The target is a Staygreen domain-containing protein from Staphylococcaceae, or possibly one domain of it. Its binding site is mostly helical, with a little loop, and mixes hydrophobic side chains with polar and charged ones.

The target sequence is: MGLDMYIYLEDKETKEVIEYSYYRKFNALQGYFVKQYELENCGKVQLTYEMINDIYLMLNEIRHNPEKAHLLMPTFPGPFFGSYKYDQIYHAYVHQAAGDFYHAKFLDYEKYNLYFSSDW

The binder is a 120-residue nanobody that starts as: QVQLQESGGGLVQAGGSLRLSCAASGRTDNIKIVAWFRQTPGKEREFVAAIYLRVGGTLYADSVKGRLTISRGNAKNTVSLQMNVLKPDDTAVYYCAAVSINDTSASVYWGQGTQVTVSS

In silico complex, binder last:
């Protein structure tokens, strides 16, 4: 029970789905997608290179300047969305997501569509 | 480089209204998020509201929901904070902040602040 968040690839020809990343209750990232990209409950947002780079840069800035977390990627309340503190768990997710979004810049977008989705 | 200038502060009686404005100049085409913070002496800056400029998504602190509204301003490169039903506890210096994201970095810029004083 609670917020599950996914990044997945969809093969453009076969429509096969491959999970790329998973986060549980990283509500700040969920809030960013809701507010900046209009993510709907049980919906998905197709990721462009610009979106991936923007998110990477924000996450990377938080990694190097943790005091900016509440400005760059504030926590986002919701049902069973986890902790809203900017604590060690928050920053562990920032580190994980920064790596995932960095590597996503180099995926084969001629072959795959990339999506962010979540449910709760 | 982005410069932010707040305006619209002043003295108002409890129950009254004020409209704050944040005007951005300089390299404004990369601004993705504009937010308002407030600060009373001896306390850390407190988040008030944010607008996510791509689609106009908004986020509010619980203490101001239903009373304050952040929106795009009528003038180019402006964001407004409409403040209604003001309380003495709303007395603070209000700061505008902008998150700017170019190809290589995410940066936060601050205005110099505008005083709001709510008398009982």

Numbering runs sequentially along each chain, not by an antibody scheme. Every structure and binding change here is a computational prediction, and none has been observed. Swaps always refer to the binder, and each variant is built on and compared with the incumbent, the best design so far.

If the Val55Tyr/Val108Ile variant were made, would it lose grip on the target? Yes, its predicted grip loosens greatly. In CDR2, Tyr55 keeps valine's contacts with target Gln36 and Glu38 and adds Tyr37. In CDR3, Ile108 adds target Lys68 to Leu71 and Leu72. Binder Arg54, however, stops resting against target Gln36. The larger side chains touch more without helping, and the aromatic ring may crowd CDR2, though neither swap is tested alone.

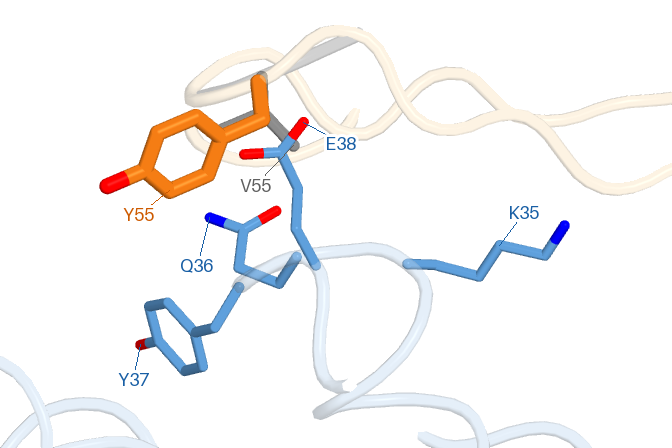
Val55Tyr beside target Lys35, Gln36, Tyr37 and Glu38, with the old side chain gray, the new one orange and target residues blue. These views use one predicted model apiece and draw its polar contacts as dashes; some don't hold up in repeat predictions, and the text doesn't count them.

Is this binder worse after Ile33Glu/Tyr52Arg/Ile101Leu than the incumbent is? Yes, it is predicted to bind far worse, and no reliable pose emerges. In the incumbent, Tyr52 in CDR2 lies against target Tyr32, Lys35 and Gln36, while Ile101 in CDR3 covers target Asp54, Leu57 and Met58. Ile33 in CDR1 grazes target Tyr32, Met58 and Leu72. Bringing charges to these largely nonpolar contacts is a plausible cost.

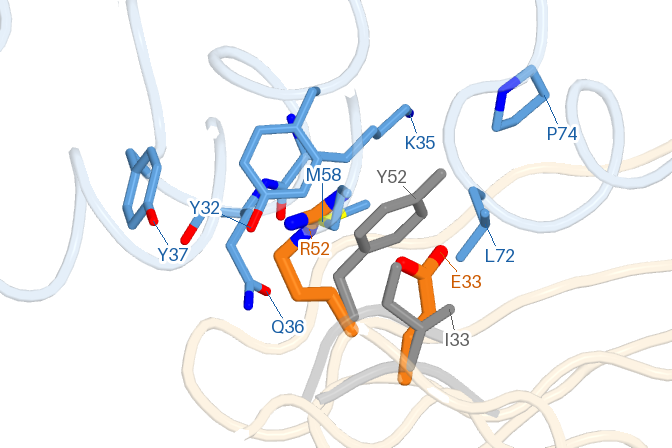
Tyr52Arg and Ile33Glu, laid onto the incumbent's pose, near target Tyr32, Lys35, Gln36, Met58 and Leu72.

Would you keep the Tyr52Arg/Arg54Phe/Val55Leu variant or drop it? Drop it; predicted binding suffers badly, and its placement is uncertain. All three swaps alter the part of CDR2 that meets target Tyr32 and Lys35 through Glu38. Arginine at 52 trades a broad ring for a flexible, positive side chain near target Lys35, which may matter, but the neighbouring swaps could share the blame.

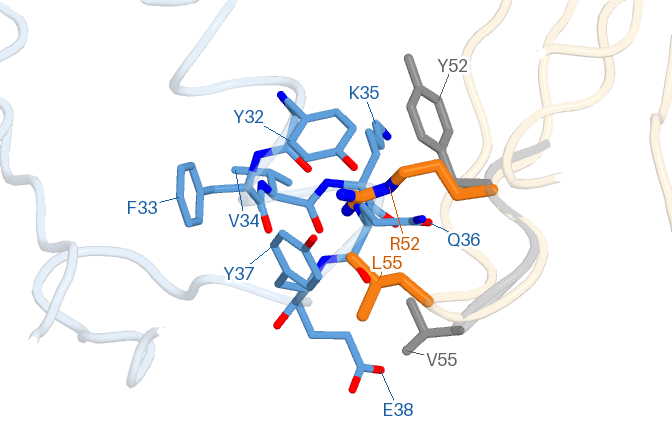
Tyr52Arg and Val55Leu, laid onto the incumbent's pose, beside target Tyr32 through Glu38.

Would Leu59Ile/Ser105Arg loosen the binder's grip? Yes, the modelled grip is weaker. Leu59 in CDR2 rests on target Pro74, whereas isoleucine, which branches closer to the backbone, meets Lys35 instead. Arg105 in CDR3 only brushes target Leu57, as serine does. Binder Arg54 gains a hydrogen bond to the target backbone at Gln36, but this apparently does not offset the cost, perhaps that of leaving the proline.

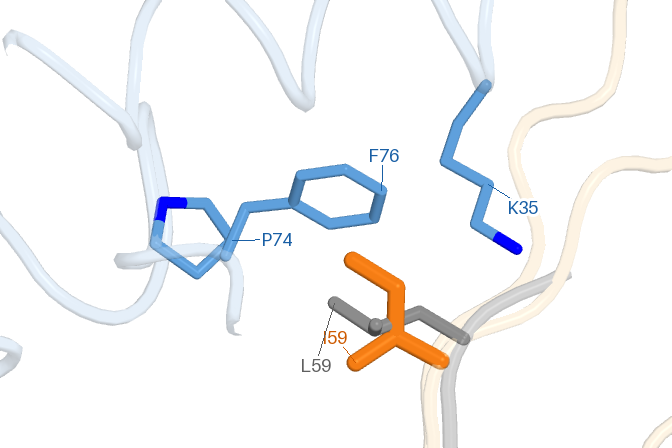
Leu59Ile near target Lys35, Pro74 and Phe76.

Does Ile33Asn/Tyr52Val/Thr104Ile make a worse binder than the incumbent? Yes, a much worse one by prediction, with no dependable pose. Valine is probably too short to span target Tyr32, Lys35 and Gln36 as Tyr52 does, and Asn33 puts a polar group near target Met58 and Leu72. Thr104 in CDR3 has only a glancing contact with target Leu57 to lose.

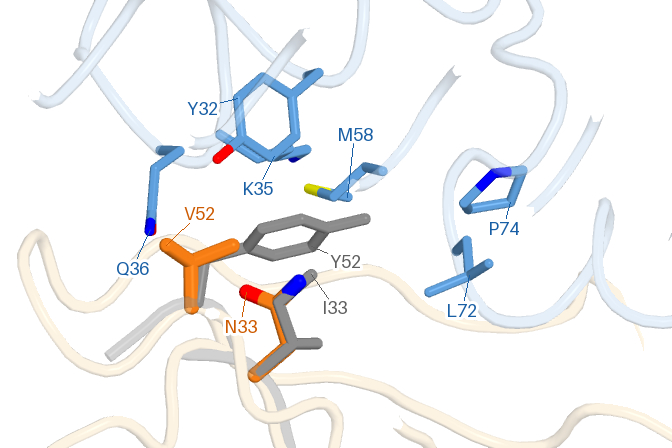
Tyr52Val and Ile33Asn, laid onto the incumbent's pose, near target Tyr32, Lys35, Gln36, Met58 and Leu72.

Would you keep or drop Ile101Lys/Asn102Phe? Drop it; computed binding falls sharply, and the model cannot settle on a complex. Lysine might seem a good partner for target Asp54, but Ile101 also covers target Leu57 and Met58, where a charge would be poorly accommodated. Phe102 meanwhile adds bulk where asparagine only skims target Asn53 and Leu57. Either swap could be responsible.

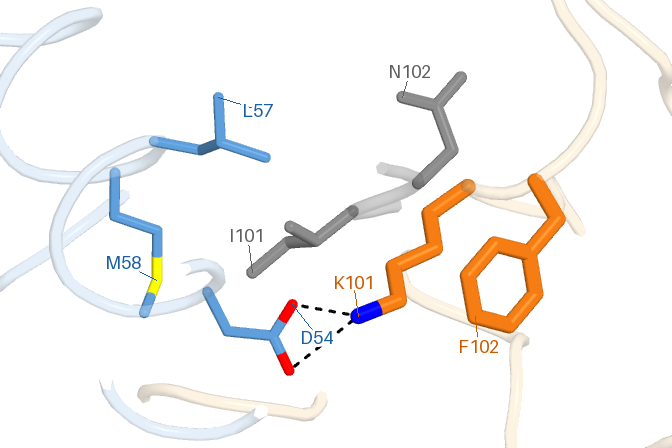
Ile101Lys and Asn102Phe near target Asp54, Leu57 and Met58.

If Arg54Gly/Val55Leu were made, would it lose grip? Yes, the predicted loss is large. Arg54 lies along target Gln36 and Tyr37, while glycine scarcely reaches Gln36. Leu55 adds target Tyr37 to valine's contacts, as Tyr55 does, again without rescuing the variant. Target Leu71 also exchanges framework Trp110 for CDR3 Val99 as a partner. Removing arginine's long side chain and enlarging position 55 are both plausible costs.

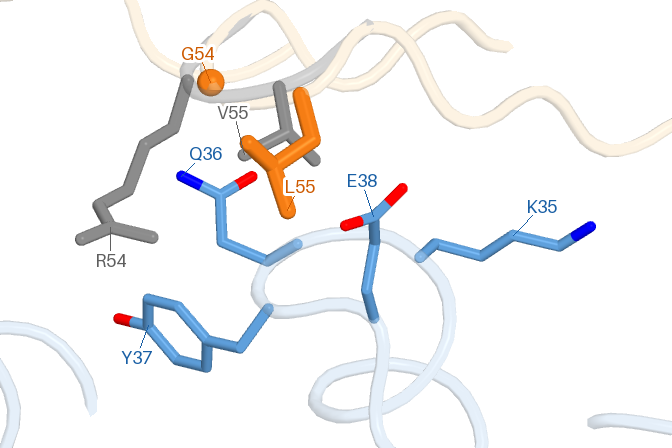
Val55Leu and Arg54Gly beside target Lys35, Gln36, Tyr37 and Glu38.

Is the binder worse after Val55Gly/Asp103Glu? No, it is predicted to bind better, and this variant becomes the incumbent. Gly55 gives up valine's packing against target Gln36 and Glu38, but its backbone now hydrogen-bonds to Gln36, including that residue's backbone. Binder Gly57 pairs backbone to backbone with target Lys35, and the backbone of binder Lys32 bonds to target Gln36.

Glu103 in CDR3 simply keeps aspartate's backbone bond to target Asn53. The likelier explanation is therefore that glycine, small and flexible, lets CDR2 settle closer to the target, although the two swaps are not separated.

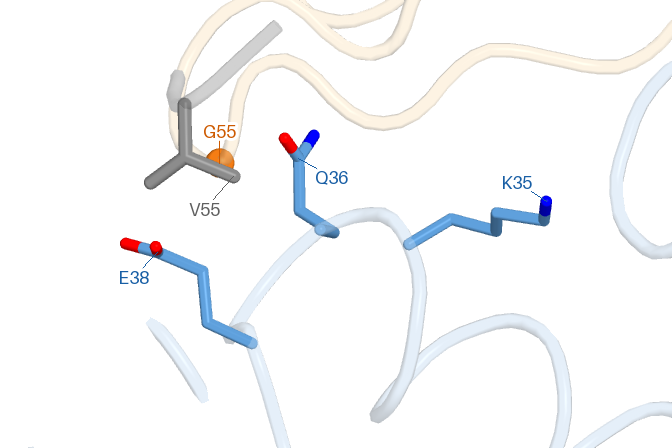
Val55Gly beside target Lys35, Gln36 and Glu38.

Would you keep the Gly56His/Thr58Val/Ala106Gly variant? Drop it; predicted binding is far poorer, with no trustworthy pose. Histidine adds bulk to CDR2 where Gly56 just brushes target Lys35, and valine replaces Thr58, whose backbone bonds to that lysine. In CDR3, Gly106 removes the methyl group that sits against target Leu57 and Met58. A distorted loop, lost packing or both could explain the result.

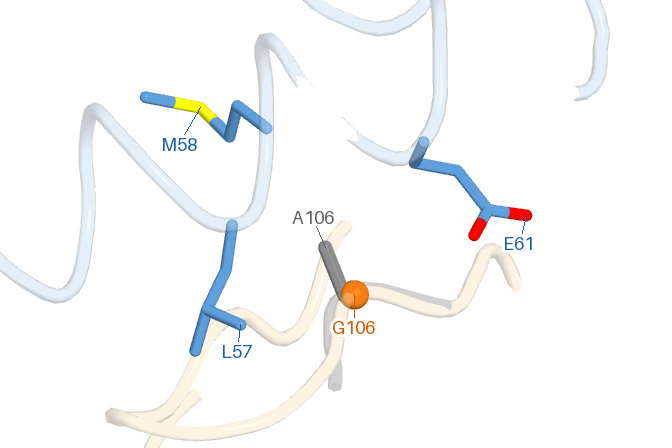
Ala106Gly, laid onto the incumbent's pose, near target Leu57, Met58 and Glu61.

Would Leu53Trp/Val108Phe cost the binder its grip? Yes, its computed grip loosens greatly. Trp53 in CDR2 makes as little contact with target Gln36 as leucine does. Phe108 retains valine's contact with target Leu71 but loses Leu72. In this setting the larger rings gain no new partners, though that small change in contacts hardly explains so large a drop.

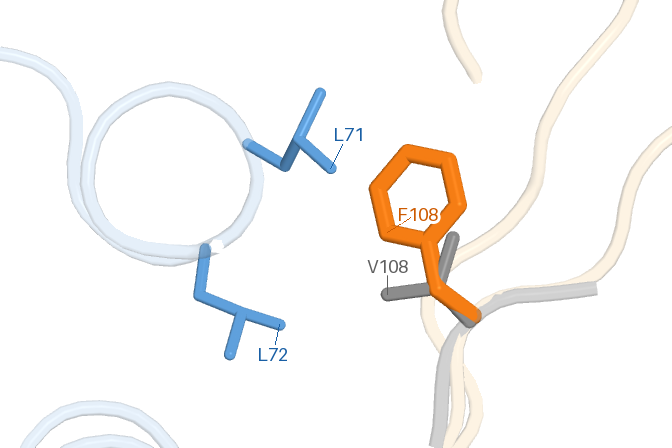
Val108Phe beside target Leu71 and Leu72.

Is the Leu53Trp/Ala106Val variant a worse binder than the incumbent? No, it binds better in the model and takes over as incumbent. Val106 keeps alanine's contacts with target Leu57 and Met58 and extends to Glu61, while Trp53 now bonds to target Gln36 through its backbone. Binder Val99 replaces Trp110 against target Leu71. Since Leu53Trp also appears in the preceding variant, tryptophan is no guarantee of a gain, and valine's fuller coverage of the helix is a reasonable explanation.

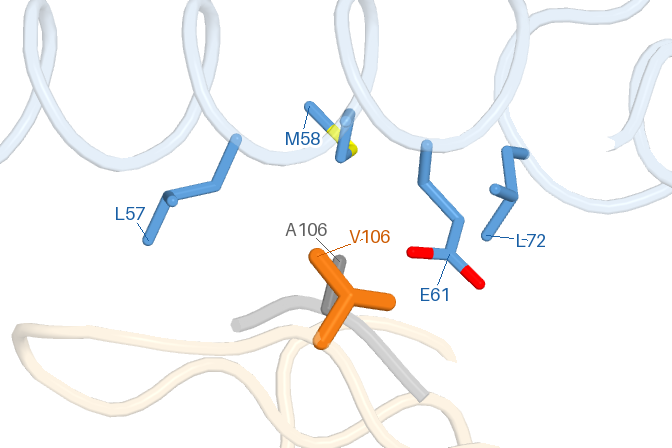
Ala106Val near target Leu57, Met58, Glu61 and Leu72.

Would you keep Arg54Tyr/Val106Pro or drop it? Drop it; predicted binding suffers. Tyr54 preserves arginine's backbone bond and packing with target Gln36 but loses Tyr37. Pro106 stays against target Leu57 and Glu61 while exchanging Met58 for Leu72. Binder Val99 also leaves target Leu71, and Glu103 loses its backbone bond to target Asn53, suggesting that proline's rigid ring reshapes CDR3.

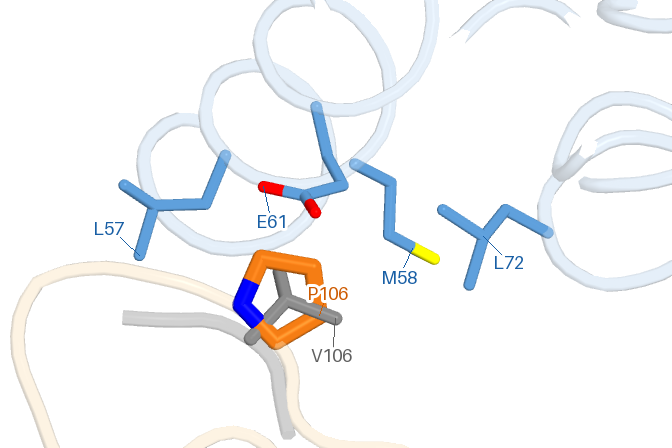
Val106Pro near target Leu57, Met58, Glu61 and Leu72.

If Tyr52Leu/Gly55Ala were made, would its grip slacken? Yes, drastically in the prediction, which yields no credible pose. Leucine is hydrophobic but lacks the flat ring that Tyr52 lays against target Tyr32, Lys35 and Gln36. Alanine adds a methyl group where Gly55 bonds closely to target Gln36. Every replacement of Tyr52 so far accompanies an unresolved pose, which casts more suspicion on that swap.

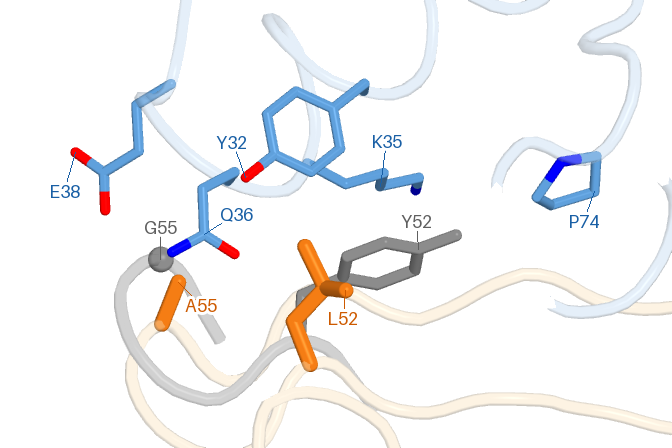
Tyr52Leu and Gly55Ala near target Tyr32, Lys35, Gln36, Glu38 and Pro74.

Does the binder fare worse after Ile33Gln/Val108Phe? Yes, it is expected to bind worse. Gln33 turns isoleucine's light contacts into a hydrogen bond with the target backbone at Leu71, and Phe108 touches just Leu71, as valine now does. Elsewhere, binder Trp53 loses its bond to target Gln36, Val99 leaves target Leu71, and Val106 leaves target Met58. The new polar contact seems poor compensation for these losses.

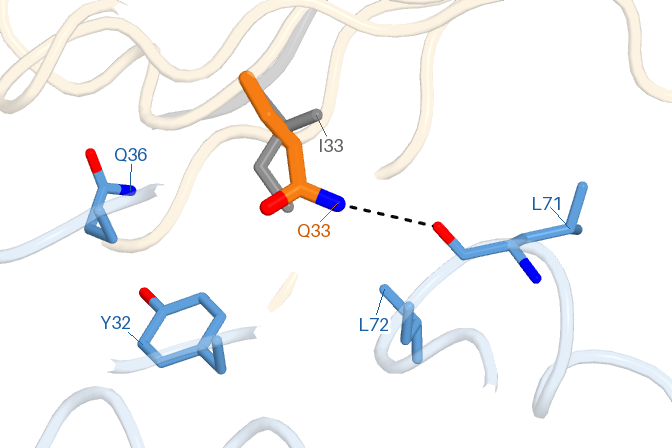
Ile33Gln near target Tyr32, Gln36, Leu71 and Leu72.

Would you keep or drop the Ile33Arg/Val99Ala variant? Drop it; modelled binding suffers heavily. Arg33 bonds to the target backbone at Leu71 and Leu72 and leans on Leu72, and framework Phe47 gains target His70. But Ala99 gives up valine's packing against those leucines, and binder Lys32, Trp53 and Arg54 all lose their backbone bonds to target Gln36. The long arginine may pull the interface out of register while alanine leaves a hydrophobic gap.

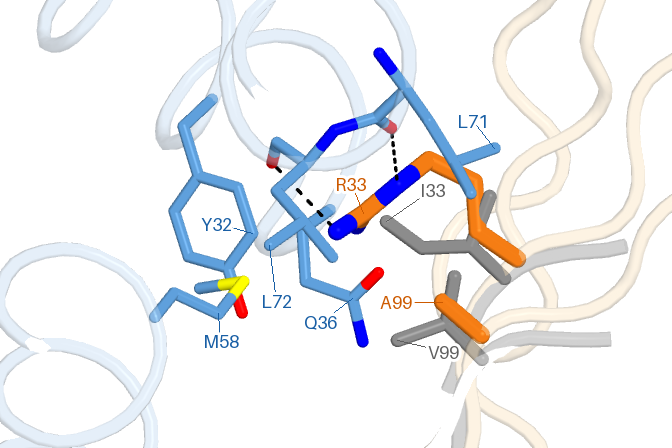
Ile33Arg and Val99Ala near target Tyr32, Gln36, Met58, Leu71 and Leu72.

Would the Gly55Ser/Ile101Thr/Glu103Leu variant lose grip? No, its predicted grip stays about the same, and the incumbent remains. Ser55 trades glycine's bonds with target Gln36 for a bond to the Lys35 backbone and contact with Glu38, while binder Gly57 loses its pairing with Lys35. Thr101 leaves target Leu57 and Met58 but hydrogen-bonds to Asp54, and binder Lys32 picks up Met58.

Leu103 retains the bond to target Asn53, which comes from the backbone and so needs no particular side chain. Gains and losses appear to cancel, suggesting that small hydroxyl-bearing residues are tolerated at 55 and 101.

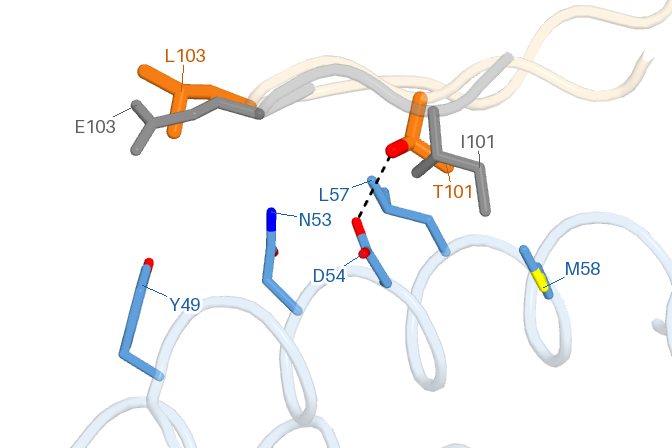
Ile101Thr and Glu103Leu near target Tyr49, Asn53, Asp54, Leu57 and Met58.

Is this binder worse after Ile31Thr/Ser105Val/Val108Phe? No, it is predicted to bind better and becomes the incumbent. Phe108 leaves valine's partner, target Leu71, to lie against Glu61, Lys68 and Leu72. Binder Lys32 and Ile33 gain target Met58, and Ile33 also settles against Leu72. These gains seem to outweigh the loss of the Thr58 bond to target Lys35, part of Gly55's bonding to Gln36, and Val99's contact with Leu71.

Thr31 in CDR1 has no lasting target contact and Val105 only grazes target Leu57, much like the residues they replace. Yet Val108Phe also appears in two losing variants, where it touches only Leu71. Its value evidently depends on context, and these companion swaps may help position it.

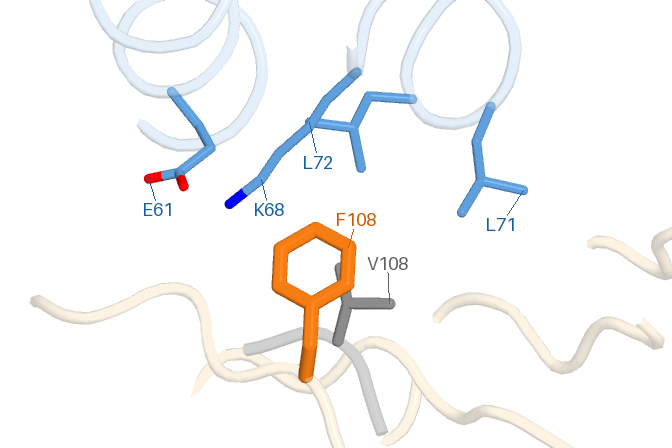
Val108Phe near target Glu61, Lys68, Leu71 and Leu72.

Would you keep the Tyr52Gln/Gly57Trp/Glu103Thr variant or drop it? Drop it; predicted binding falls steeply, leaving no well-defined pose. Tyr52 by now contacts target Tyr32, Lys35, Gln36 and Pro74 and bonds to the Leu71 backbone, a reach glutamine is unlikely to match. Tryptophan may also obstruct the close backbone pairing of Gly57 with target Lys35. Position 103, which bonds to target Asn53 through its backbone, is the least likely culprit.

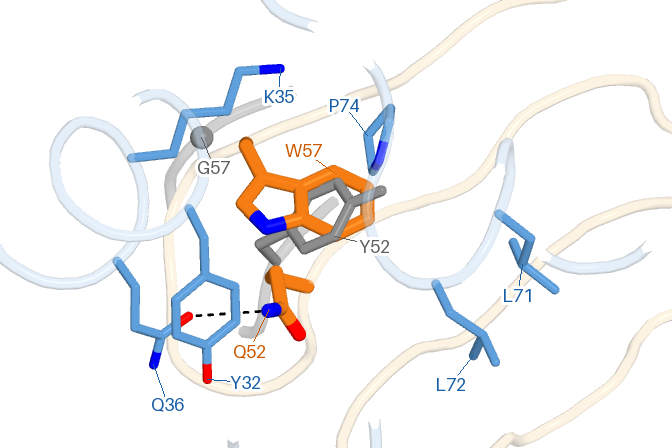
Tyr52Gln and Gly57Trp near target Tyr32, Lys35, Gln36, Leu71, Leu72 and Pro74.

The best design overall carries Ile31Thr/Leu53Trp/Val55Gly/Asp103Glu/Ser105Val/Ala106Val/Val108Phe. It is predicted to bind far better than the starting nanobody, and its interface is modelled with confidence.

Its sequence is: QVQLQESGGGLVQAGGSLRLSCAASGRTDNTKIVAWFRQTPGKEREFVAAIYWRGGGTLYADSVKGRLTISRGNAKNTVSLQMNVLKPDDTAVYYCAAVSINETVVSFYWGQGTQVTVSS

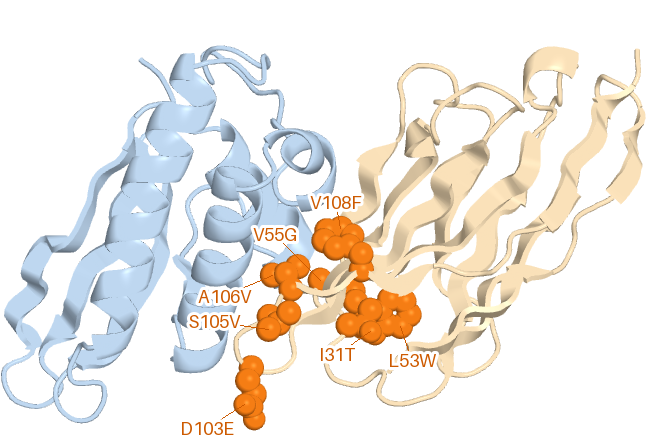
The whole final complex, with the target pale blue, the binder pale orange and side chains that differ from the start shown as orange spheres.

The predictions favor a binder whose CDR2 runs close along target Lys35 and Gln36 and makes backbone hydrogen bonds there. That means glycine at binder positions 55 and 57, with serine apparently tolerated at 55. They also favor the broad ring of Tyr52, Arg54 against target Tyr37, and Leu59 against target Pro74. In CDR1, Lys32 forms salt bridges with target Glu50 and Asp54 in both the starting and final designs, though it is never varied.

Over target Leu57, Met58, Leu71 and Leu72, the predictions favor hydrophobic side chains: binder Ile33, Val99, Ile101 and Val106, supported by framework Phe37 and Phe47. Threonine can serve at 101 in a variant where it bonds to target Asp54, and phenylalanine suits 108 when it reaches target Glu61, Lys68 and Leu72. Position 103 accepts varied side chains.

They disfavor replacing Tyr52, bulk at 55 through 57, polar or charged residues at 33, lysine at 101, and glycine or proline at 106. Since every variant combines swaps, these preferences are inferences, but added contacts repeatedly fail to help when the backbone bonds or hydrophobic packing around them are lost.